Client: The target is an archaeal NusA-like transcription termination signal-binding factor, and the binder is an antibody Fv.

Target sequence: MEITGEDLKLINLFESVTGVIPSDMEAVEDGIVFLVDEANLGKAIGKKGANIQKLRTKLRKNVLVSKDGDDPEEFIRGFFNNIDILSFEIREAPGQKVAFIAVPDTQRGIAIGRAGIRVKAAKAFLKKKFGTDLMLKTRRVG

Starting design: VH: QITLKESGPTLVKPTQTLTLTCTFSGFSLSDAYVALSWIRQPPGKALEWLALIESYYDNDNNPSLKSRLTVTKDTSKNQVVLTMTNMDPVDTATYYCARSYYFGGFDYWGQGTLVTVSS VL: DIQMTQSPSSLSTSVGDRVTITCRASQGIYYNLAWYQQKPGKAPKLLIYEADFLQSGVASRFSGSGSGTDFTFTISSLQPEDVATYFCQQYMSGPWTFGQGTKLEIK

Structure prediction before any mutation:
Amino acid sequence: MEITGEDLKLINLFESVTGVIPSDMEAVEDGIVFLVDEANLGKAIGKKGANIQKLRTKLRKNVLVSKDGDDPEEFIRGFFNNIDILSFEIREAPGQKVAFIAVPDTQRGIAIGRAGIRVKAAKAFLKKKFGTDLMLKTRRVG
Amino acid sequence: QITLKESGPTLVKPTQTLTLTCTFSGFSLSDAYVALSWIRQPPGKALEWLALIESYYDNDNNPSLKSRLTVTKDTSKNQVVLTMTNMDPVDTATYYCARSYYFGGFDYWGQGTLVTVSS
Amino acid sequence: DIQMTQSPSSLSTSVGDRVTITCRASQGIYYNLAWYQQKPGKAPKLLIYEADFLQSGVASRFSGSGSGTDFTFTISSLQPEDVATYFCQQYMSGPWTFGQGTKLEIK
């Protein structure tokens, strides 16, 4: 995990508010996404989401918390756990590894998130953690 | 497919205890993002949030009704039970169970059950 | 407790018209606001979450905007099936609370 001085400040703030040390984080233009182990997810979120709301207030940015994963598919399914992943496929070429995921067209907004934060963070995490690019597609269902 | 259904008595007498069951499918209360709430609506009036149950924390009750409400869950049966003591005619309302995800709005609702409190 | 105040309390307008309903929170809730449609005898239906995100399966004529304390719900072109009562709801903190509702009718 690459850690900057600014990342350390964000990690410390997250811990001070939630009592949880995140396993990873990504700051994107309009928000911050923290990853935690599944066992700590409820504690990080807080009762009725209070910890997330406190973080958003202190940072004046959107804040998301998601489950971490040990491989690309586990990570993606945990990160987008409220979305139907219609297909997941990794294609490899020399020097390039790409995860192709398809979601229902009716769930595109959830997958992208406010200001694109979810998809931007997912792309950044996949690249950092697994050396894998992300291609997100939508598919008409029903 | 996510579904929720309220069940229980439709008529109770003042001072009696109301017990309502929400039976749900298509999701798990073990999911840390998921919460299930009881919400009521008196005839012609606004919705009132009563109580919430989630996986990581003890249930949270509306402070105005705190001592009267108990919410319990049975994850093996996919059920959540609301118990409300000392019912009064002002508690006459349609009672709903509803799901929220990542503390957003209530994206799935049961059909509701009208509970009338009268002598 | 965060109070949610809707305006207007009722509205009567014509098919095809643009409808605007407002909701004001008594304190800042960022974008933690939802809009619901409720028809007589039915449970509420979630239309908008996070102030401006359209719920899956909801028609694109519905939209929301705002953040902080002032929020707006819009129907771009009113349809006959949109006759209902509309509620806002905050999920920021404290007991979660609903607006008193806006009854929408067609002339």

Where does the antibody sit?

Consultant: It covers a lysine-rich loop, G46 to G49, the flanking helices and a strand around V65, and reaches N81 and R114. All structures and outcomes here are computed, not measured, with each effect drawn from comparing modelled interfaces. Antibody residues carry HC or LC for heavy or light chain, while unprefixed residues are the target's. Numbering is sequential along each chain. Each step is made from, and compared with, the best design so far, the baseline.

Client: What does LC D52E, in CDR-L2, do?

Consultant: It is predicted to bind more tightly and becomes the baseline. The glutamate keeps the salt bridge with R114 and also packs against it, plausibly thanks to its extra methylene. Elsewhere, HC Y102 loses contact with L64.

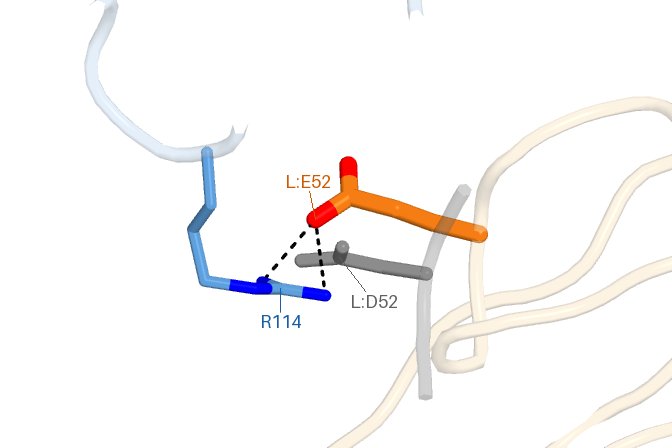
LC D52E beside R114, with the old side chain gray, the new one orange and target residues blue. Here and below, any dashes link polar atoms that lie close in one sampled model; some don't hold up in repeat predictions, and the text doesn't count them.

Client: How about HC Y57H in CDR-H2 with HC Y101R in CDR-H3?

Consultant: Predicted binding is about the same, so the baseline stays. The histidine still lies against G46 and K47, but leaves K43 and hydrogen-bonds to the G42 backbone instead. The arginine, like the tyrosine it replaces, bonds to N81 and touches N82. Both seem to preserve much of the old role.

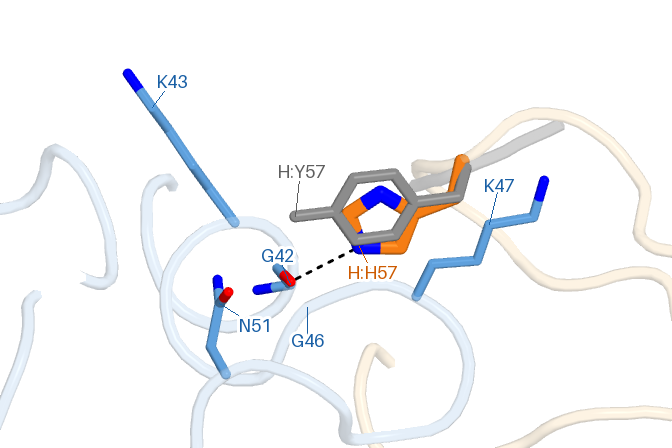
HC Y57H with target G42, K43, G46, K47 and N51.

Client: And LC W96S, in CDR-L3?

Consultant: That variant is predicted to bind more weakly and is set aside. The tryptophan rests against K48, whereas serine makes no lasting target contact. A broad ring suits the hydrocarbon stem of a lysine, which serine is probably too small to reach.

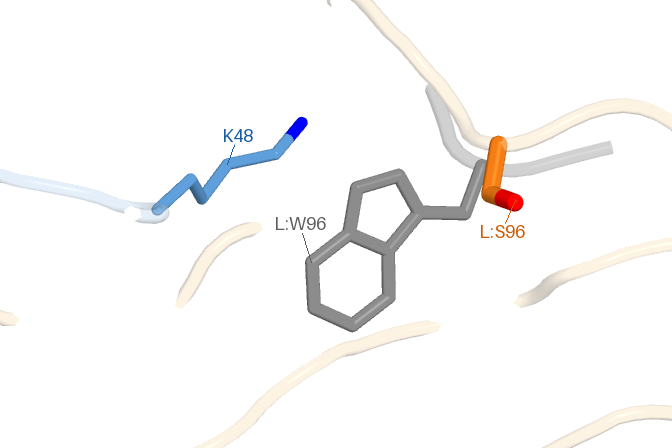
LC W96S beside target K48.

Client: What about LC W96Y?

Consultant: Weaker binding is predicted here too, so tryptophan stays. The complex is too uncertain to say whether tyrosine meets K48, but an aromatic ring alone appears insufficient. The size or shape of the indole may matter.

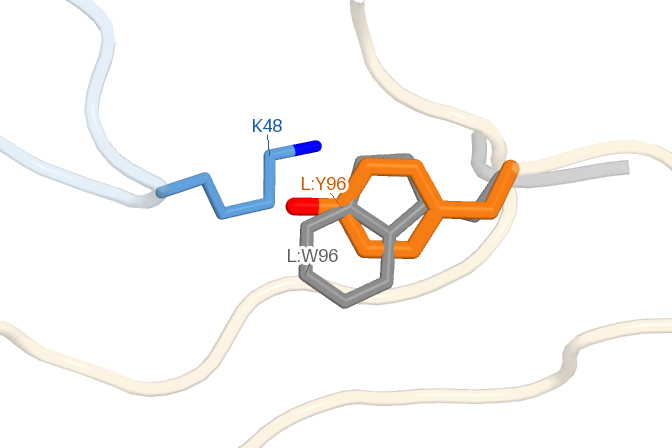
LC W96Y beside target K48.

Client: What happens with HC Y33G in CDR-H1 and HC Y56N in CDR-H2?

Consultant: The pair is predicted to bind far more weakly and is dropped. In the baseline, HC Y33 touches L41, I45 and N81 and bonds to the V65 backbone, while HC Y56 covers G42 and K43. The variant has no reliable placement. Removing both rings probably costs much packing, but their shares cannot be separated.

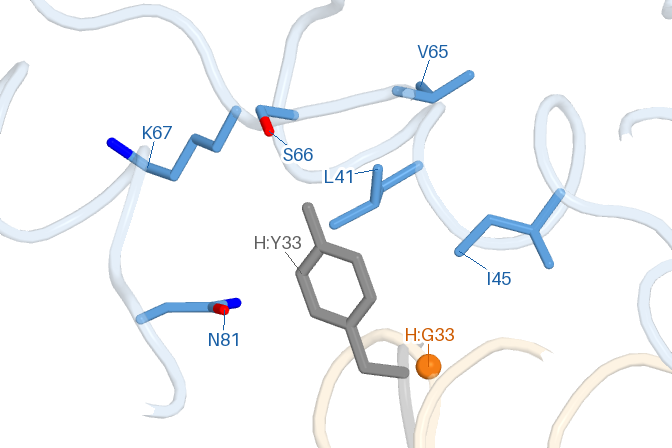
HC Y33G among target L41, I45, V65, S66, K67 and N81.

Client: And HC Y57F on its own?

Consultant: The prediction is much weaker binding, so the baseline holds. The tyrosine lies along K43, G46 and K47 and hydrogen-bonds to the K43 backbone. Phenylalanine lacks the hydroxyl, which may matter in this background, though there is no dependable structure to confirm it.

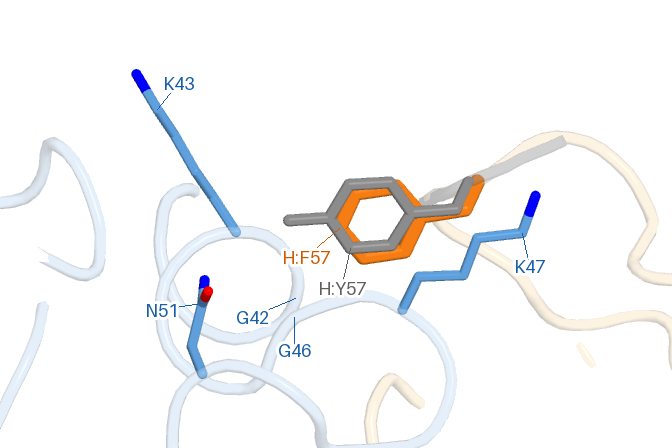
HC Y57F near target G42, K43, G46, K47 and N51.

Client: What comes of LC Y31I in CDR-L1 with LC F53M in CDR-L2?

Consultant: This design is predicted to bind more tightly, and both mutations enter the baseline. The isoleucine stays against R114 but gives up the tyrosine's contacts with N62. The methionine keeps R114 and adds G113. LC Y30 gains a bond to the N62 backbone, while HC Y33 loses its bond to V65. Nonaromatic hydrophobic side chains may fit better around R114, but neither mutation can be credited alone.

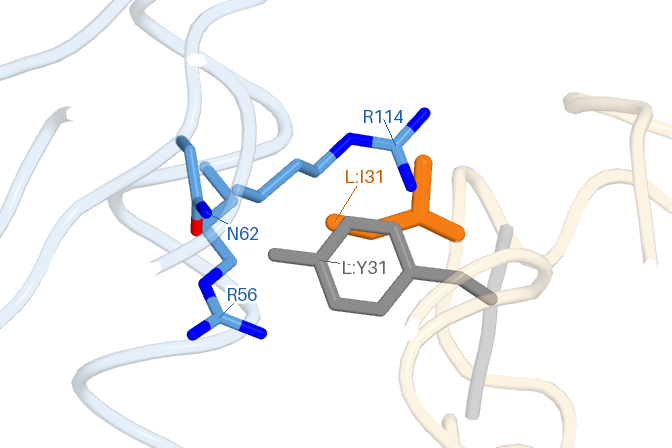
LC Y31I with target R56, N62 and R114.

Client: Suppose HC Y57F comes with LC Y30D, in CDR-L1?

Consultant: That combination is expected to bind far more weakly and is not kept. The phenylalanine touches G42, G46 and K47 without the tyrosine's bonds to the G42 and K43 backbones. The aspartate only grazes R56, where LC Y30 packs against R56 and N62 and bonds to the latter's backbone. Either loss could contribute.

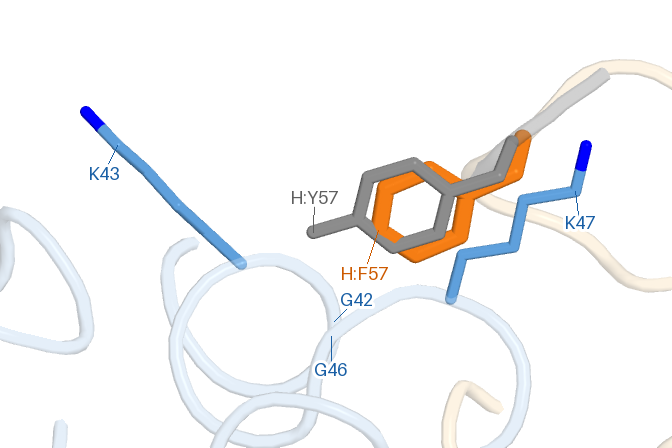
HC Y57F beside target G42, K43, G46 and K47.

Client: What does HC A32V do in CDR-H1?

Consultant: It leaves predicted binding essentially unchanged, and alanine stays. Valine keeps L41 and also reaches G42, while HC Y33 regains I45 and its bond to V65. There seems to be room for the larger group, but the added contacts bring no clear benefit.

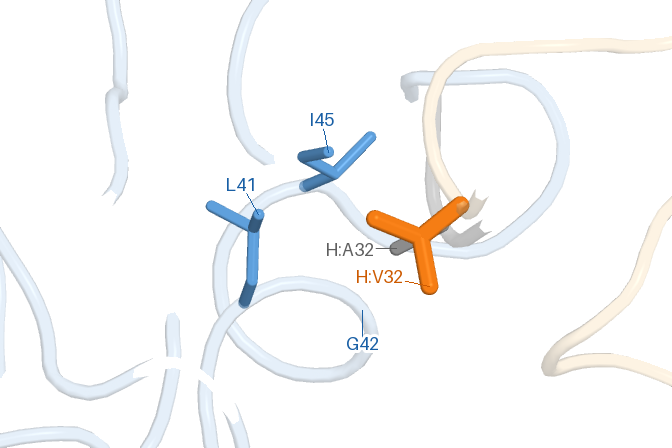
HC A32V near target L41, G42 and I45.

Client: And HC Y57F together with LC I31F?

Consultant: Predicted binding is level with the baseline, which remains in place. HC F57 again lacks the backbone bonds, but LC F31 touches R56 and N62 as well as R114. HC Y33 gains I45 and shifts its backbone partner from K67 to V65. The added packing may offset the missing hydroxyl, or the hydroxyl may matter less in this background. Either way, it is not always required.

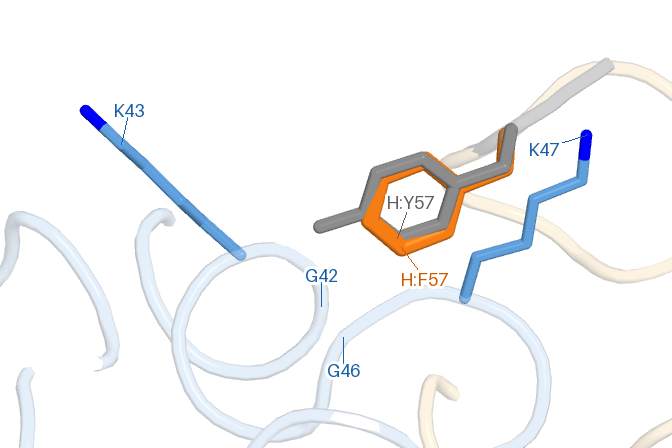
HC Y57F with target G42, K43, G46 and K47.

Client: How does HC D60E, in CDR-H2, fare?

Consultant: No real change in binding is predicted, so aspartate is retained. Either acid packs against K47 and K48 and forms a salt bridge with K48, although with glutamate, framework residue HC W49 loses touch with that lysine. Charge may count for more than length here.

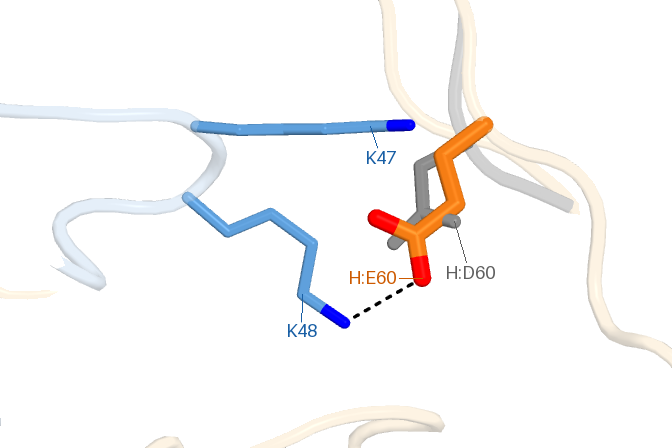
HC D60E beside target K47 and K48.

Client: What about the step combining HC Y57R and LC E52Y?

Consultant: It is predicted to bind far more weakly and is discarded. It removes the ring and hydroxyl that meet G42, K43, G46 and K47, along with the acid paired with R114. The new arrangement is too uncertain to read. An arginine near lysines and a lost salt bridge are both plausible causes.

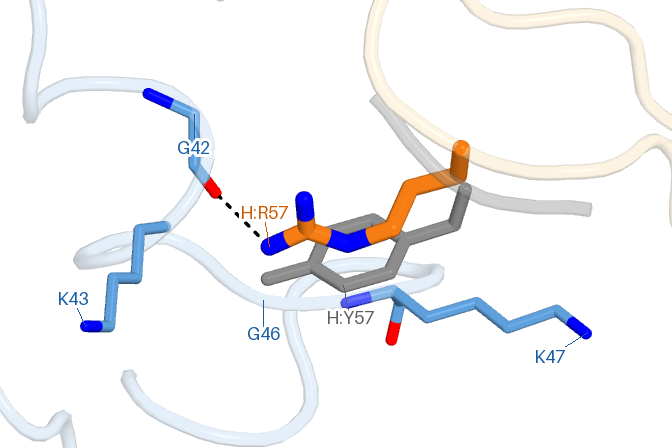
HC Y57R near target G42, K43, G46 and K47.

Client: And HC E54R, in CDR-H2?

Consultant: Modelled binding weakens, so glutamate stays. Its hydrogen bond to the K48 backbone gives way to one between arginine and the G46 backbone. HC F103 loses I45, while HC Y33 gains it and HC Y102 gains L64. These exchanges don't clearly explain the result, but reversing the charge beside K47 and K48 is probably unfavorable.

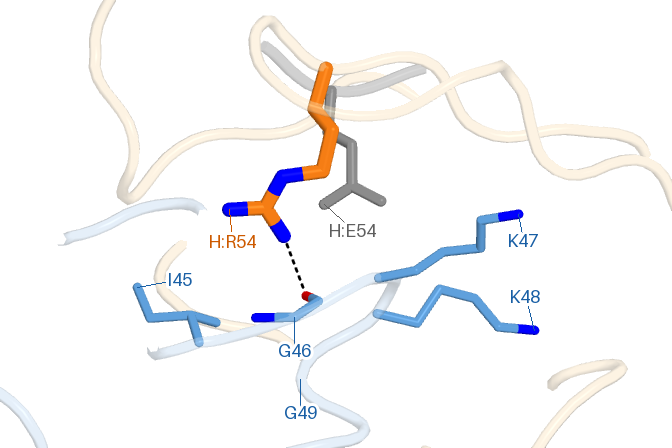
HC E54R along target I45 to G49.

Client: What follows from HC G104W in CDR-H3 with LC E52D?

Consultant: Tighter binding is predicted, and this becomes the baseline. Glycine has no stable target contact, whereas tryptophan reaches L64. HC Y102 also settles against L64, and HC Y57 against K43. LC D52, the starting residue, keeps the R114 salt bridge but loses the packing. Since glutamate is favored in the earlier single mutation, covering the hydrophobic L64 is the likelier source of the gain, though this step does not isolate it.

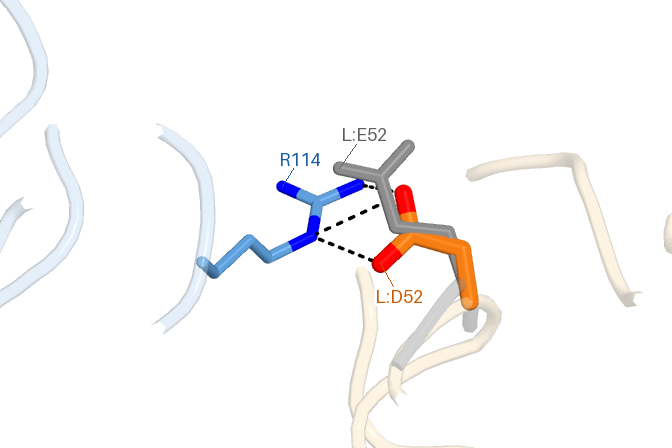
LC E52D beside target R114.

Client: How about HC Y33W with LC G94I, in CDR-L3?

Consultant: This variant is predicted to bind much more weakly, and neither mutation is kept. The tryptophan retains L41, I45 and N81 and adds S66, but loses the bond to the K67 backbone. The isoleucine touches K48 without the hydrogen bond that the glycine backbone makes. HC W49 also loses K48, and HC Y57 loses K43. Added bulk at either position may disturb the fit.

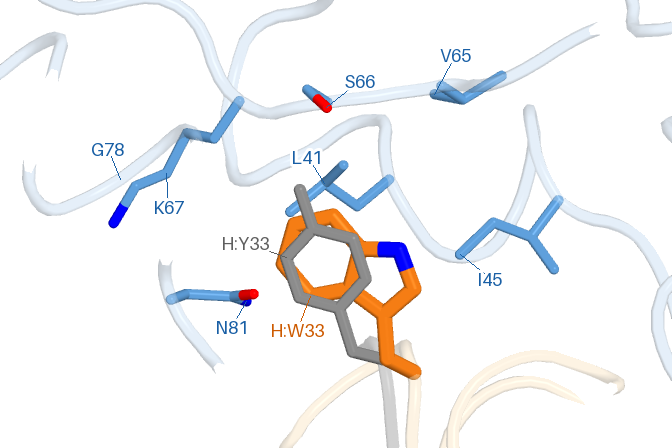
HC Y33W among target L41, I45, V65, S66, K67, G78 and N81.

Client: And HC Y101D with HC F103Y, both in CDR-H3?

Consultant: Binding is expected to be weaker, so the baseline stands. The aspartate loses the hydrogen bond and packing with N81 and only brushes N82. HC Y103 keeps I52 and R56, trades G49 for L64 and bonds to the V65 backbone. HC Y102 moves from L64 to K48 and G49. The cost could lie in losing N81, in this rearrangement, or in both.

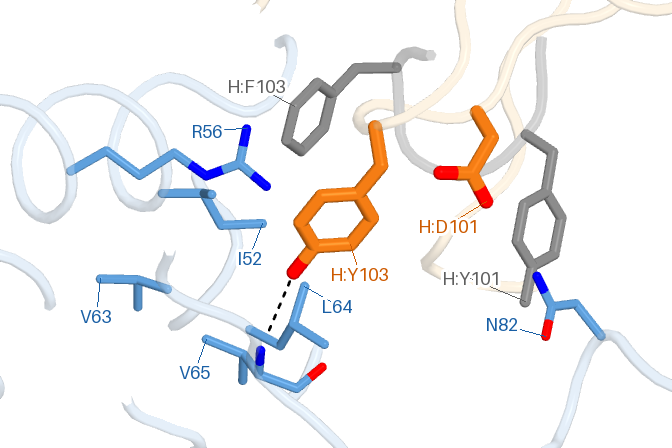
HC F103Y and HC Y101D near target I52, R56, V63, L64, V65 and N82, with the old binder laid onto the new pose.

Client: Which design is best overall?

Consultant: The one carrying LC Y31I, LC F53M and HC G104W, with LC D52 as at the start. It is predicted to bind far more tightly than the starting design, and its interface is modelled with confidence.

Final design: VH: QITLKESGPTLVKPTQTLTLTCTFSGFSLSDAYVALSWIRQPPGKALEWLALIESYYDNDNNPSLKSRLTVTKDTSKNQVVLTMTNMDPVDTATYYCARSYYFWGFDYWGQGTLVTVSS VL: DIQMTQSPSSLSTSVGDRVTITCRASQGIYINLAWYQQKPGKAPKLLIYEADMLQSGVASRFSGSGSGTDFTFTISSLQPEDVATYFCQQYMSGPWTFGQGTKLEIK

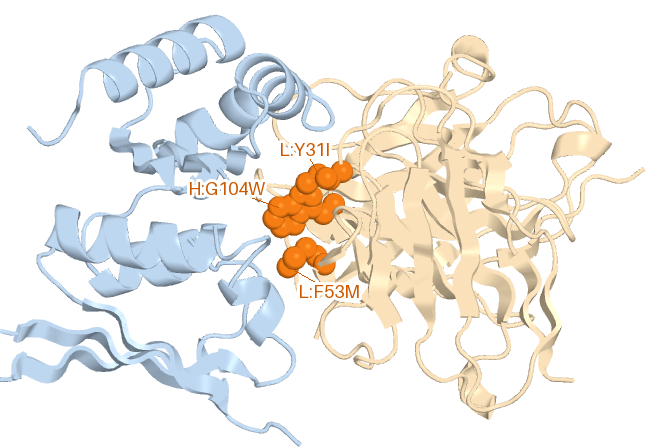
The whole final complex, with the target pale blue, the binder pale orange and side chains that differ from the start as orange spheres.

Client: So what does this target want from a binder?

Consultant: Around K47 and K48, the predictions favor acids at HC 54 and HC 60 and the large ring of LC W96. Around R114, they favor an acid at LC 52 and the hydrophobic pair LC I31 and LC M53. Aromatics carry much of the rest: HC Y33, HC Y56 and HC Y57 along L41 to K47, HC Y102 and HC W104 over L64, and HC F103 and LC Y30 against R56. Side chains that can both pack and hydrogen-bond look safest at HC 57 and HC 101.

They disfavor shrinking LC W96 or making HC 54 positive, and removing the HC Y57 hydroxyl is risky. From paired mutations only, they also caution against swapping interface tyrosines for small residues, removing the LC 52 acid, or adding bulk at HC 33 and LC 94.